Substitutions in a nanobody modelled against methylated-DNA--protein-cysteine methyltransferase

Target, the DNA repair protein methylated-DNA--protein-cysteine methyltransferase: MICFRNTRIGRIGIGVENGKVTSLYFENYDYDPKKVADSSMETPLHKNAFSQLDEYLAGNRKAFDLPLAPSGTEFMENVWAALLEIPYGKTACYQEVAVSVGSPKAVRAVGLANNRNPIPIFIPCHRVIGKNGKLVGFGGGLDLKQKLLDLERENAGFGQQKQF

Starting binder, a nanobody of 120 residues: DVQLVESGGGLVQPGGSLRLSCAASGDIFRIFDMGWYRQAPGKQRELVATIVSLGITDYADSVKGRFTISRDNAKNTVYLQMNSLRPEDTAVYYCNARVRRERFEPVDYWGQGTLVTVSS

Backbone model:
Amino acid sequence: MICFRNTRIGRIGIGVENGKVTSLYFENYDYDPKKVADSSMETPLHKNAFSQLDEYLAGNRKAFDLPLAPSGTEFMENVWAALLEIPYGKTACYQEVAVSVGSPKAVRAVGLANNRNPIPIFIPCHRVIGKNGKLVGFGGGLDLKQKLLDLERENAGFGQQKQF
Amino acid sequence: DVQLVESGGGLVQPGGSLRLSCAASGDIFRIFDMGWYRQAPGKQRELVATIVSLGITDYADSVKGRFTISRDNAKNTVYLQMNSLRPEDTAVYYCNARVRRERFEPVDYWGQGTLVTVSS
């Protein structure tokens, strides 16, 4: 079930299935929100996901605490899981991700999996960049990718503590 | 279940060095990240350094240039090389590992702590 809200980065859809977040869509997707009573059909998980997204976009959240269930091939899911290892305010190149998933020669396949990420932002595909620092692909466009990286860099701090 | 075993703490003079080790063992699919935290008497536990399996590191400003975190993925072991130690580095140092049993659901584990005392 997909619900849409207006956010600081435009109209965003969040999909939820079986109590887990499965997708995030940017404004440029061809969804007809008039057919869906978006706010009236929101589950508690939709409300929590939008709240955490808003906190992140305000620079007040550095990690998401959401149940995620992206769907793809085993290789793609391994890549998406590795993206979650990239810390807030940091980046990795495609080669580093390929090594991390045990397929060091599969750089192009990592790039495809990164581009096919069904839950951008919550799974931080925007934190993967080219070796030369160039931005390559992002579902919300390269301007948004740069804005997210800048947001994280400006708000990156050390000392966020884990609970014991 | 997963266990973290720390070693290498002790008493050292200011300007000295210590190397901490932490080995993770048990029912592990993948260790997402590992790190060192410290807690001085009367203070909150604070993050000192982290390292992910990708090799990306991060450090508290107070330890940058003096401490180096490293990781041996084959041994599930993290190290903290502490150089140029200061009295304010005195604390119990805790190892942390975020372990995945499923691809998208990590769980944090903590060691028992190892005391580092820097005495002038």
């Amino acid at each position: 079930m997909i619900c849409f809200r207006n956010t600081r980065i435009g109209r965003i859809g969040i999909g939820v299935e079986n109590g887990k977040v499965t997708s995030l869509y940017f404004e440029n997707y061809d969804y007809d929100p008039k057919k869906v009573a978006d706010s009236s059909m929101e589950t508690p998980l939709h409300k929590n996901a939008f709240s955490q997204l808003d906190e992140y976009l305000a620079g007040n959240r550095k990690a998401f605490d959401l149940p995620l269930a992206p769907s793809g091939t085993e290789f793609m899911e391994n890549v998406w899981a590795a993206l979650l290892e990239i810390p807030y305010g940091k980046t990795a190149c495609y080669q580093e991700v390929a090594v991390s998933v045990g397929s060091p020669k599969a750089v192009r396949a990592v790039g495809l999996a990164n581009n096919r990420n069904p839950i951008p932002i919550f799974i931080p595909c925007h934190r993967v960049i080219g070796k030369n620092g160039k931005l390559v692909g992002f579902g919300g466009g390269l301007d948004l990718k740069q804005k997210l990286l800048d947001l994280e860099r400006e708000n990156a701090g050390f000392g966020q503590q884990k609970q014991f | 279940d997963v266990q973290l075993v720390e070693s290498g703490g002790g008493l050292v003079q200011p300007g000295g060095s210590l190397r901490l080790s932490c080995a993770a063992s048990g029912d592990i699919f993948r260790i997402f990240d590992m790190g060192w935290y410290r807690q001085a008497p009367g203070k909150q536990r604070e993050l000192v350094a982290t390292i992910v399996s990708l090799g990306i590191t991060d450090y508290a400003d107070s330890v940058k240039g003096r401490f180096t975190i490293s990781r041996d993925n084959a041994k599930n072991t993290v190290y903290l090389q502490m150089n140029s130690l200061r009295p304010e580095d005195t604390a119990v140092y805790y190892c942390n590992a975020r372990v995945r049993r499923e691809r998208f659901e990590p769980v944090d584990y903590w060691g028992q702590g190892t005391l580092v005392t820097v005495s002038s």

The site comprised a helical stretch of the target from Glu74 to Glu85, the loop after it, a second helical stretch bearing Glu96 and Ser100, and the C-terminal tail around Lys162. The binder's three variable loops, CDR1 to CDR3, all touched the target, as did part of its framework. Residues are numbered sequentially along each chain, not by an antibody scheme. All structures and effects below are unverified predictions from a structural model, not measurements. The starting design served as the first lead.

1. The substitution F32I was predicted to be strongly destabilizing for binding. In CDR1 of the binder, Phe32 had rested against the target's Leu84 and Glu85. With the smaller, branched isoleucine, the complex could not be modelled reliably. The ring may have been an important support in this design, which remained the current lead.

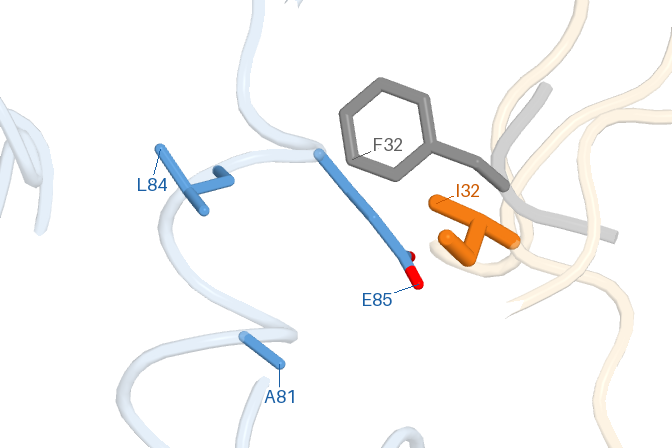
F32I beside target Ala81, Leu84 and Glu85, with the old side chain gray, the new one orange and the target's residues blue. Throughout, dashed lines are the polar contacts of just the one model drawn; a bond that most other predictions lack is treated as absent in the text.

2. The predicted effect of F32I/R98K/R103K on binding was highly detrimental. In CDR3, binder Arg103 had formed salt bridges with target Glu74 and Glu77 and a hydrogen bond with Asn78, while binder Arg98 lay near the like-charged target Lys162. Again no reliable complex emerged. Since F32I alone had done the same, the variant revealed little about either lysine.

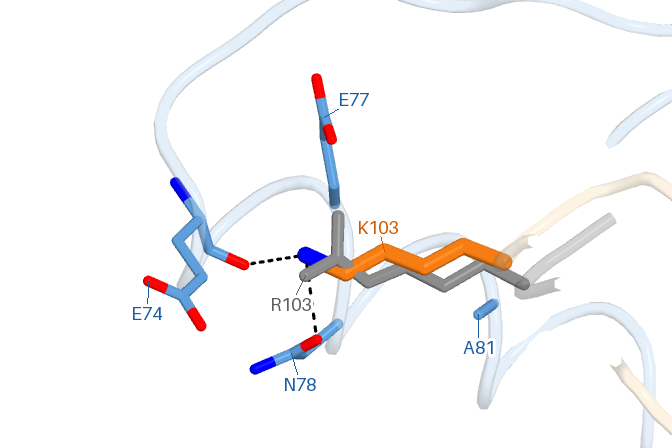
R103K beside target Glu74, Glu77, Asn78 and Ala81.

3. Computed affinity fell sharply after F104L/E105D, both in CDR3. Binder Phe104 had nestled among target Pro70, Glu77, Trp80, Ala81 and Leu84, and binder Glu105 had paired with target Lys20. The variant's placement was uncertain. Leucine may have underfilled this largely hydrophobic patch, or aspartate may have fallen short of the lysine.

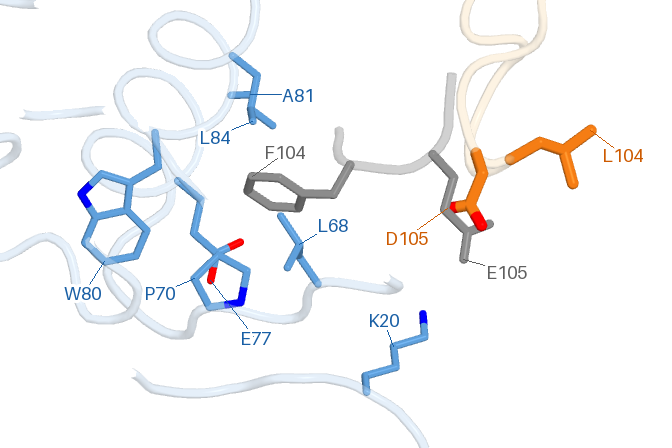
F104L/E105D laid onto the earlier design's pose, with target Lys20, Pro70, Trp80 and Leu84.

4. When V52Y/Y59T/N96E was introduced into the current lead, predicted binding improved. In CDR2, Val52 had touched target Glu85, whereas Tyr52 lay against Pro87, a good partner for an aromatic ring. In CDR3, Glu96 turned a hydrogen bond with target Lys162 into a salt bridge, although binder Asp108 lost its own bridge to that lysine. Binder position 59 only grazed target Phe158 before and after. Either the ring or the charge could have helped, and all three substitutions passed into the current lead.

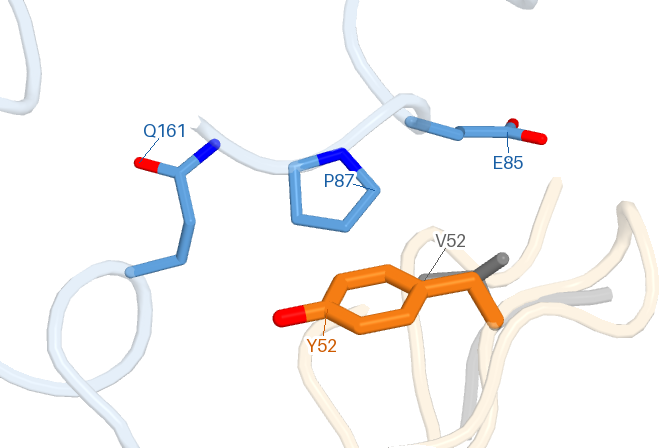
V52Y beside target Glu85, Pro87 and Gln161.

5. F29Y/L54F/R103K was computed to be stabilizing for binding. In CDR2, Leu54 had touched target Glu85 and Glu96; the larger Phe54 also reached Ile86, Ala92, Val97 and Ser100. Binder Lys103 kept the salt bridge to target Glu77 but gave up the hydrogen bond to Asn78, which binder position 29 merely brushed with either ring. Fuller packing at position 54 was the likeliest, though unproven, source of the gain. This variant became the current lead.

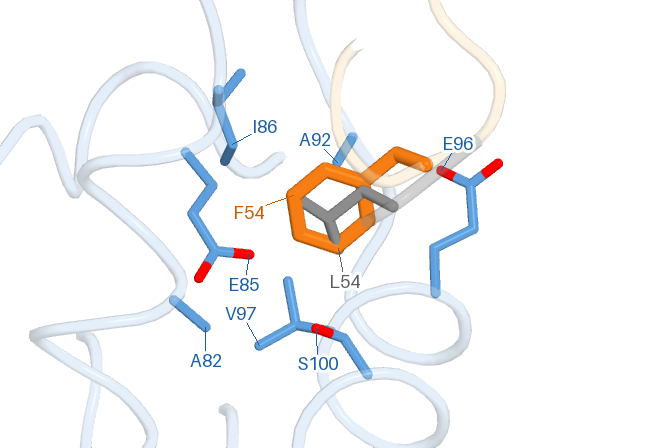
L54F among target Glu85, Ile86, Ala92, Glu96, Val97 and Ser100.

6. The modelled effect of S53T on binding was neutral. Like serine, threonine at this CDR2 position packed against target Glu85 and hydrogen-bonded to it. Its extra methyl group found no new partner, and a restored salt bridge between binder Glu105 and target Lys20 brought no evident benefit. Ser53 was retained.

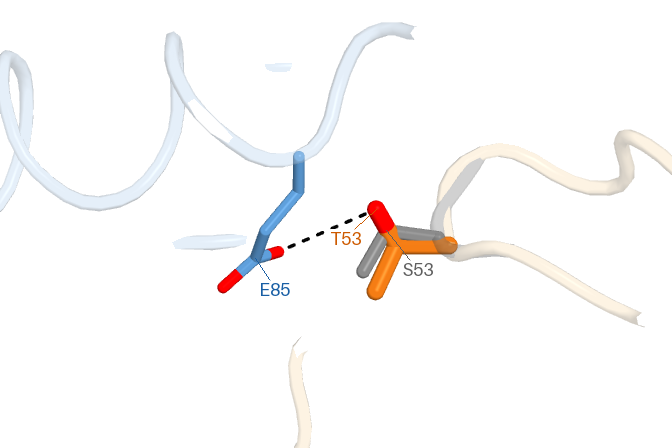
S53T beside target Glu85.

7. Predicted affinity was greatly reduced after D33K/R100G. Binder Asp33, in CDR1, had formed a salt bridge with target Lys162, and binder Arg100, in CDR3, had bridged to target Glu85 while lying against Ala81. Neither replacement held a lasting contact, and binder Arg30 lost its hydrogen bonds to target Ser100. Reversing one complementary charge and deleting another probably weakened both regions. The variant was discarded.

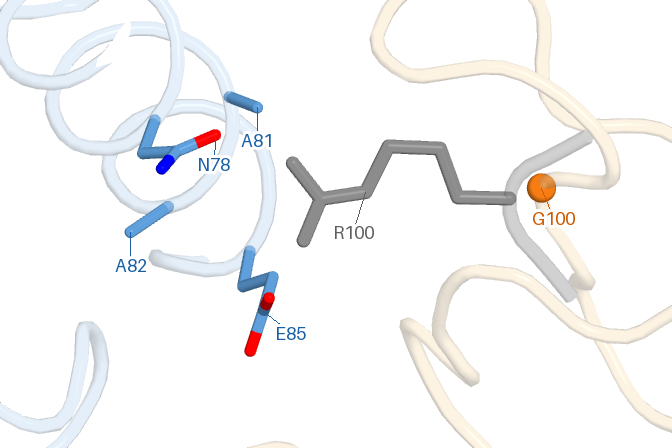
R100G beside target Asn78, Ala81, Ala82 and Glu85.

8. With Y29R/F32Y in the current lead, predicted binding was essentially unchanged. In CDR1, Arg29 skimmed target Asn78 much as tyrosine had, and Tyr32 preserved the phenylalanine's packing against target Leu84 and Glu85. Neither the added charge nor the added hydroxyl found a steady partner, and neither was adopted.

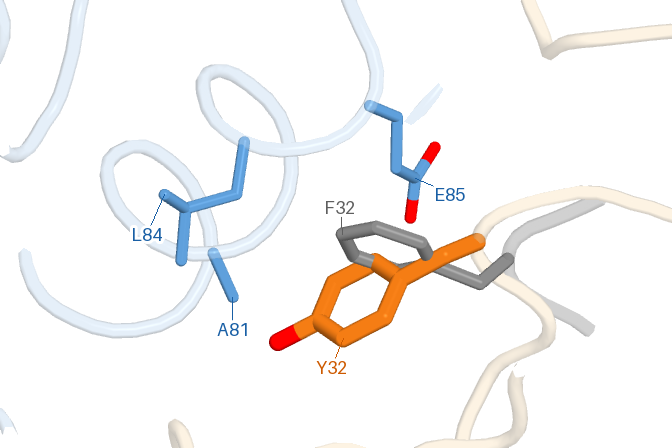
F32Y beside target Ala81, Leu84 and Glu85.

9. D33S/R98T/K103E was predicted to destabilize binding severely. Binder Ser33 could not replace the salt bridge to target Lys162, and binder Glu103 put a negative charge beside target Glu77, where lysine had been attracted. Binder Thr98 removed a like-charge pairing and hydrogen-bonded to Lys162, but any benefit was apparently outweighed. The current lead stood.

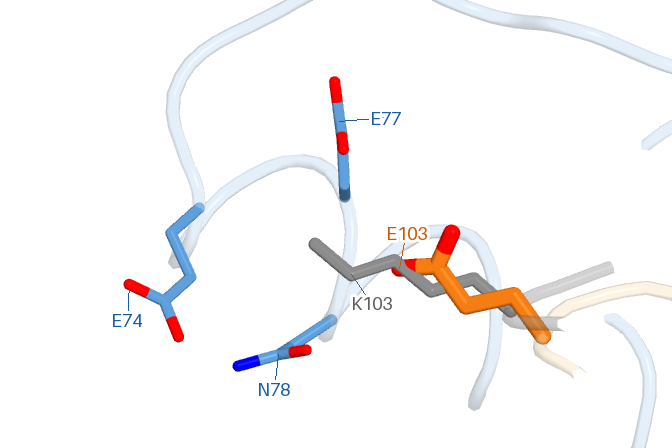
K103E beside target Glu74, Glu77 and Asn78.

10. The computed effect of D58V on binding was strongly detrimental. In CDR2, Asp58 had lain against target Phe158 and hydrogen-bonded to the backbone of Gly159. Valine, which has no polar side-chain atoms, lost that bond and hardly reached Phe158. A polar contact with the tail thus seemed more useful here than added hydrophobicity, and Asp58 stayed.

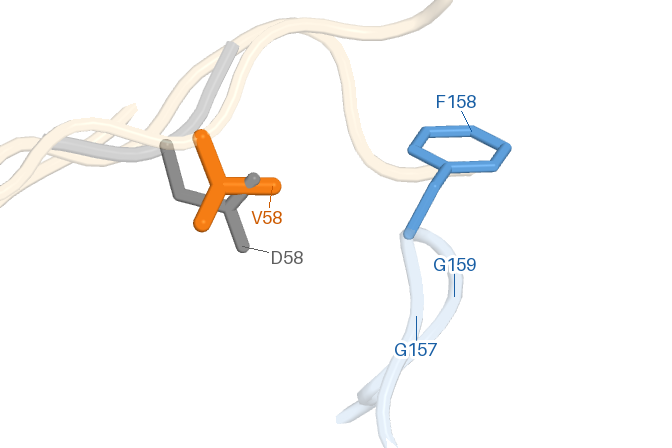
D58V beside target Gly157, Phe158 and Gly159.

11. Modelled affinity dropped steeply after F32I/F54V. Binder Ile32 kept contact with target Glu85 but not Leu84. Binder Val54 only skirted target Glu85, Ile86 and Ser100, leaving most of the phenylalanine's pocket vacant. That was the larger loss of packing, but this variant alone could not apportion the damage. It was set aside.

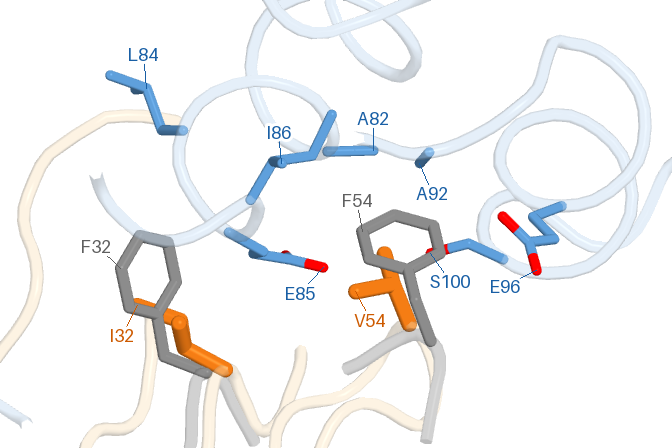
F32I/F54V near target Leu84, Glu85, Ile86, Ala92, Glu96 and Ser100.

12. When F32I alone was introduced into the current lead, predicted binding improved. Ile32 again touched target Glu85 without Leu84, but other binder residues gained packing on that helix: Tyr29 on Ala81, Arg30 on Ala82 and Arg100 on Leu84. The smaller side chain may have let them settle closer. The contrast with variant 1 showed a dependence on the surrounding sequence, while comparison with variant 11 placed that loss on F54V. Ile32 joined the current lead.

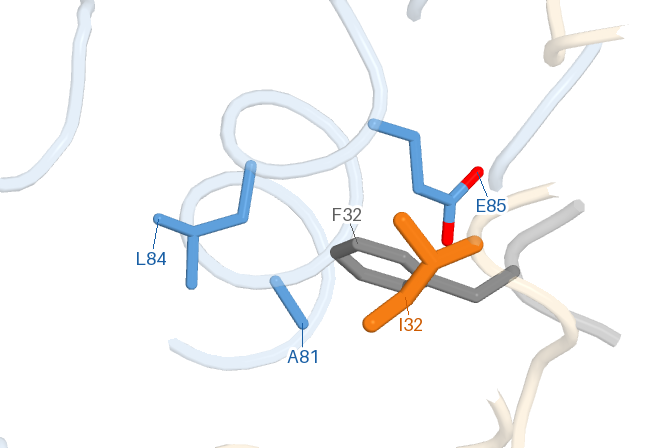
F32I beside target Ala81, Leu84 and Glu85.

13. R30M/I32H was computed to be strongly destabilizing for binding. In CDR1, Arg30 had formed a salt bridge with target Glu85 and hydrogen bonds with the side chain and backbone of Ser100. Uncharged methionine kept only packing against Glu85. Binder His32 added a hydrogen bond to the backbone of target Leu84, which apparently could not compensate. Neither substitution was kept.

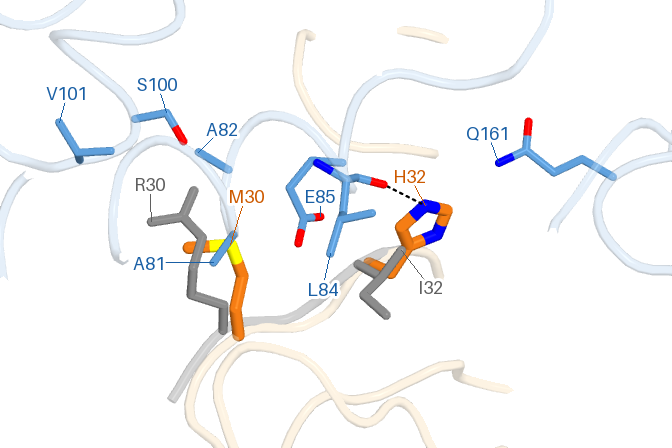
R30M/I32H near target Ala82, Leu84, Glu85 and Ser100.

14. The predicted effect of Y29D/T50S/D58N on binding was very unfavorable. In the current lead, binder Tyr29 hydrogen-bonded to target Asn78 and covered Ala81, while binder Thr50 and Asp58, in CDR2, touched target Lys162 and Phe158, respectively. The variant gave no trustworthy complex, so the contacts could not identify the cause. It was dropped.

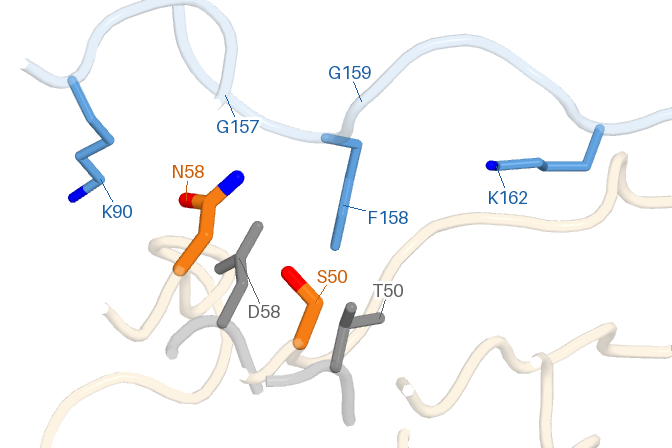
T50S/D58N near target Lys90, Phe158, Gly159 and Lys162.

15. Expected affinity was much lower after Y52V. This reversion removed the binder ring that had lain against target Pro87, and no dependable placement was found. Valine had been tolerated in the starting design, so the current lead appeared to have come to rely on the longer, aromatic side chain. Tyr52 was retained.

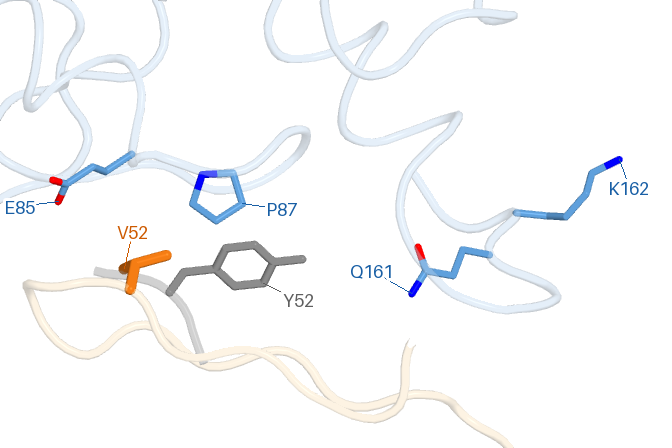
Y52V beside target Glu85, Pro87, Gln161 and Lys162.

16. When Y29F/Y52V/F54L entered the current lead, predicted binding weakened greatly. All three restored starting residues of the binder. Phe29, lacking the hydroxyl, lost hold of target Asn78 and Ala81; Val52 scarcely reached target Glu85 and Pro87; and Leu54 packed only against target Ile86. Y52V alone had already caused a large loss, so the cost of the other two remained uncertain. None was kept.

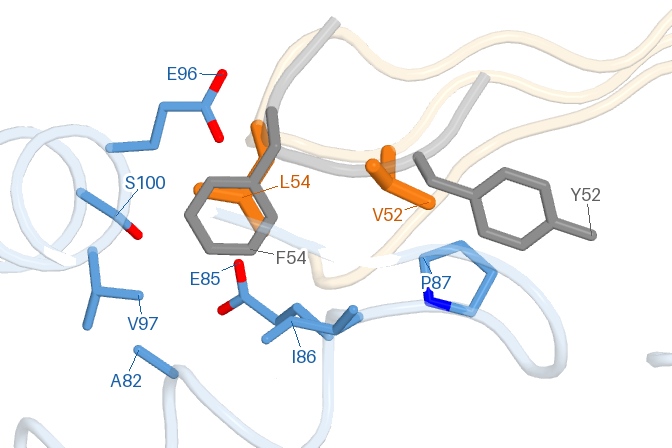
Y52V/F54L near target Glu85, Ile86, Pro87, Glu96, Val97 and Ser100.

17. R30S was predicted to be highly destabilizing for binding. Serine, presumably too short, kept none of the arginine's contacts with target Ala82, Glu85 and Ser100, and binder Tyr29 lost its contacts with target Asn78 and Ala81. This single substitution suggested that Arg30 both engaged the target and positioned CDR1. The current lead stood.

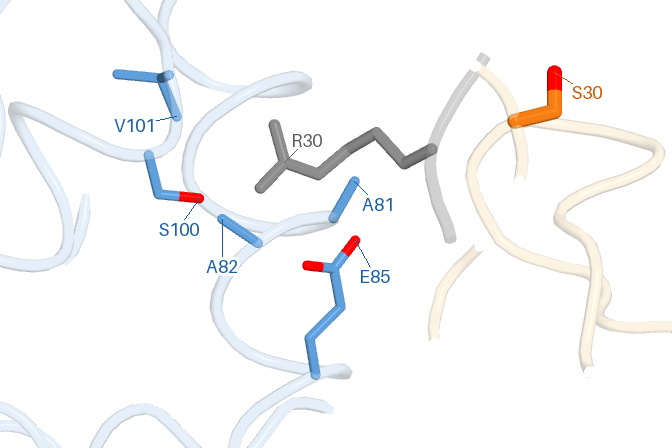
R30S beside target Ala82, Glu85, Ser100 and Val101.

18. The computed effect of S53G/V99I on binding was favorable. In CDR2, Gly53 exchanged the serine's contacts with target Glu85 for a hydrogen bond between the two backbones, perhaps because glycine allowed a closer approach. Binder position 99, in CDR3, made no persistent target contact with either residue, although an indirect contribution could not be excluded. Both substitutions were carried forward.

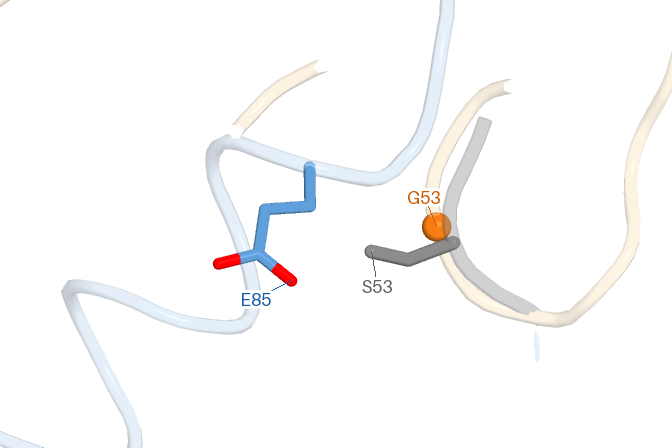
S53G beside target Glu85.

Variant 18 was the best design overall, with a confidently modelled interface and far better predicted binding than the start. It carried F29Y/F32I/V52Y/S53G/L54F/Y59T/N96E/V99I/R103K.

Final sequence: DVQLVESGGGLVQPGGSLRLSCAASGDIYRIIDMGWYRQAPGKQRELVATIYGFGITDTADSVKGRFTISRDNAKNTVYLQMNSLRPEDTAVYYCEARIRREKFEPVDYWGQGTLVTVSS

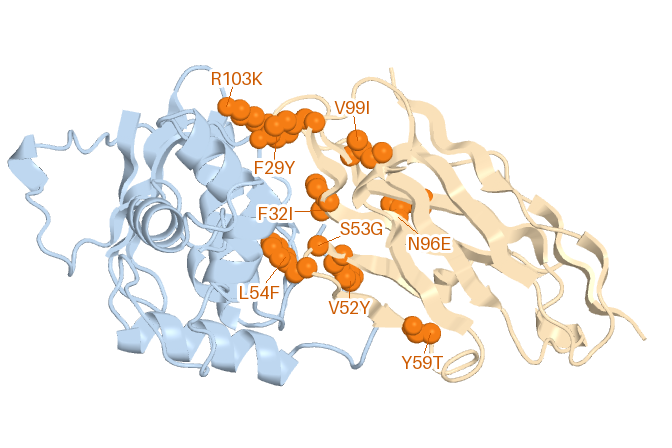
The whole final complex, with the target pale blue, the binder pale orange and side chains that differ from the start as orange spheres.

For this target, the predictions favored aromatic packing flanked by complementary charges. The clearest preferences in the binder were Arg30 reaching target Glu85 and Ser100, Tyr52 against Pro87, Phe54 in the pocket around Ile86, Ala92 and Val97, and Asp58 beside Phe158 and Gly159. Each suffered when replaced by a smaller or nonpolar residue.

Less direct evidence, from combined substitutions, favored binder Phe104 against target Trp80 and Leu84, acidic binder residues at 33 and 96 facing target Lys162, and basic ones at 100 and 103 facing target Glu85 and Glu77. Glycine at binder position 53 suited backbone bonding to Glu85, while isoleucine at 32 was favored only after other positions had changed. The predictions argued against shrinking the rings at 52 and 54, removing Arg30, making position 58 hydrophobic, and reversing the charges that met the target's lysine and glutamates.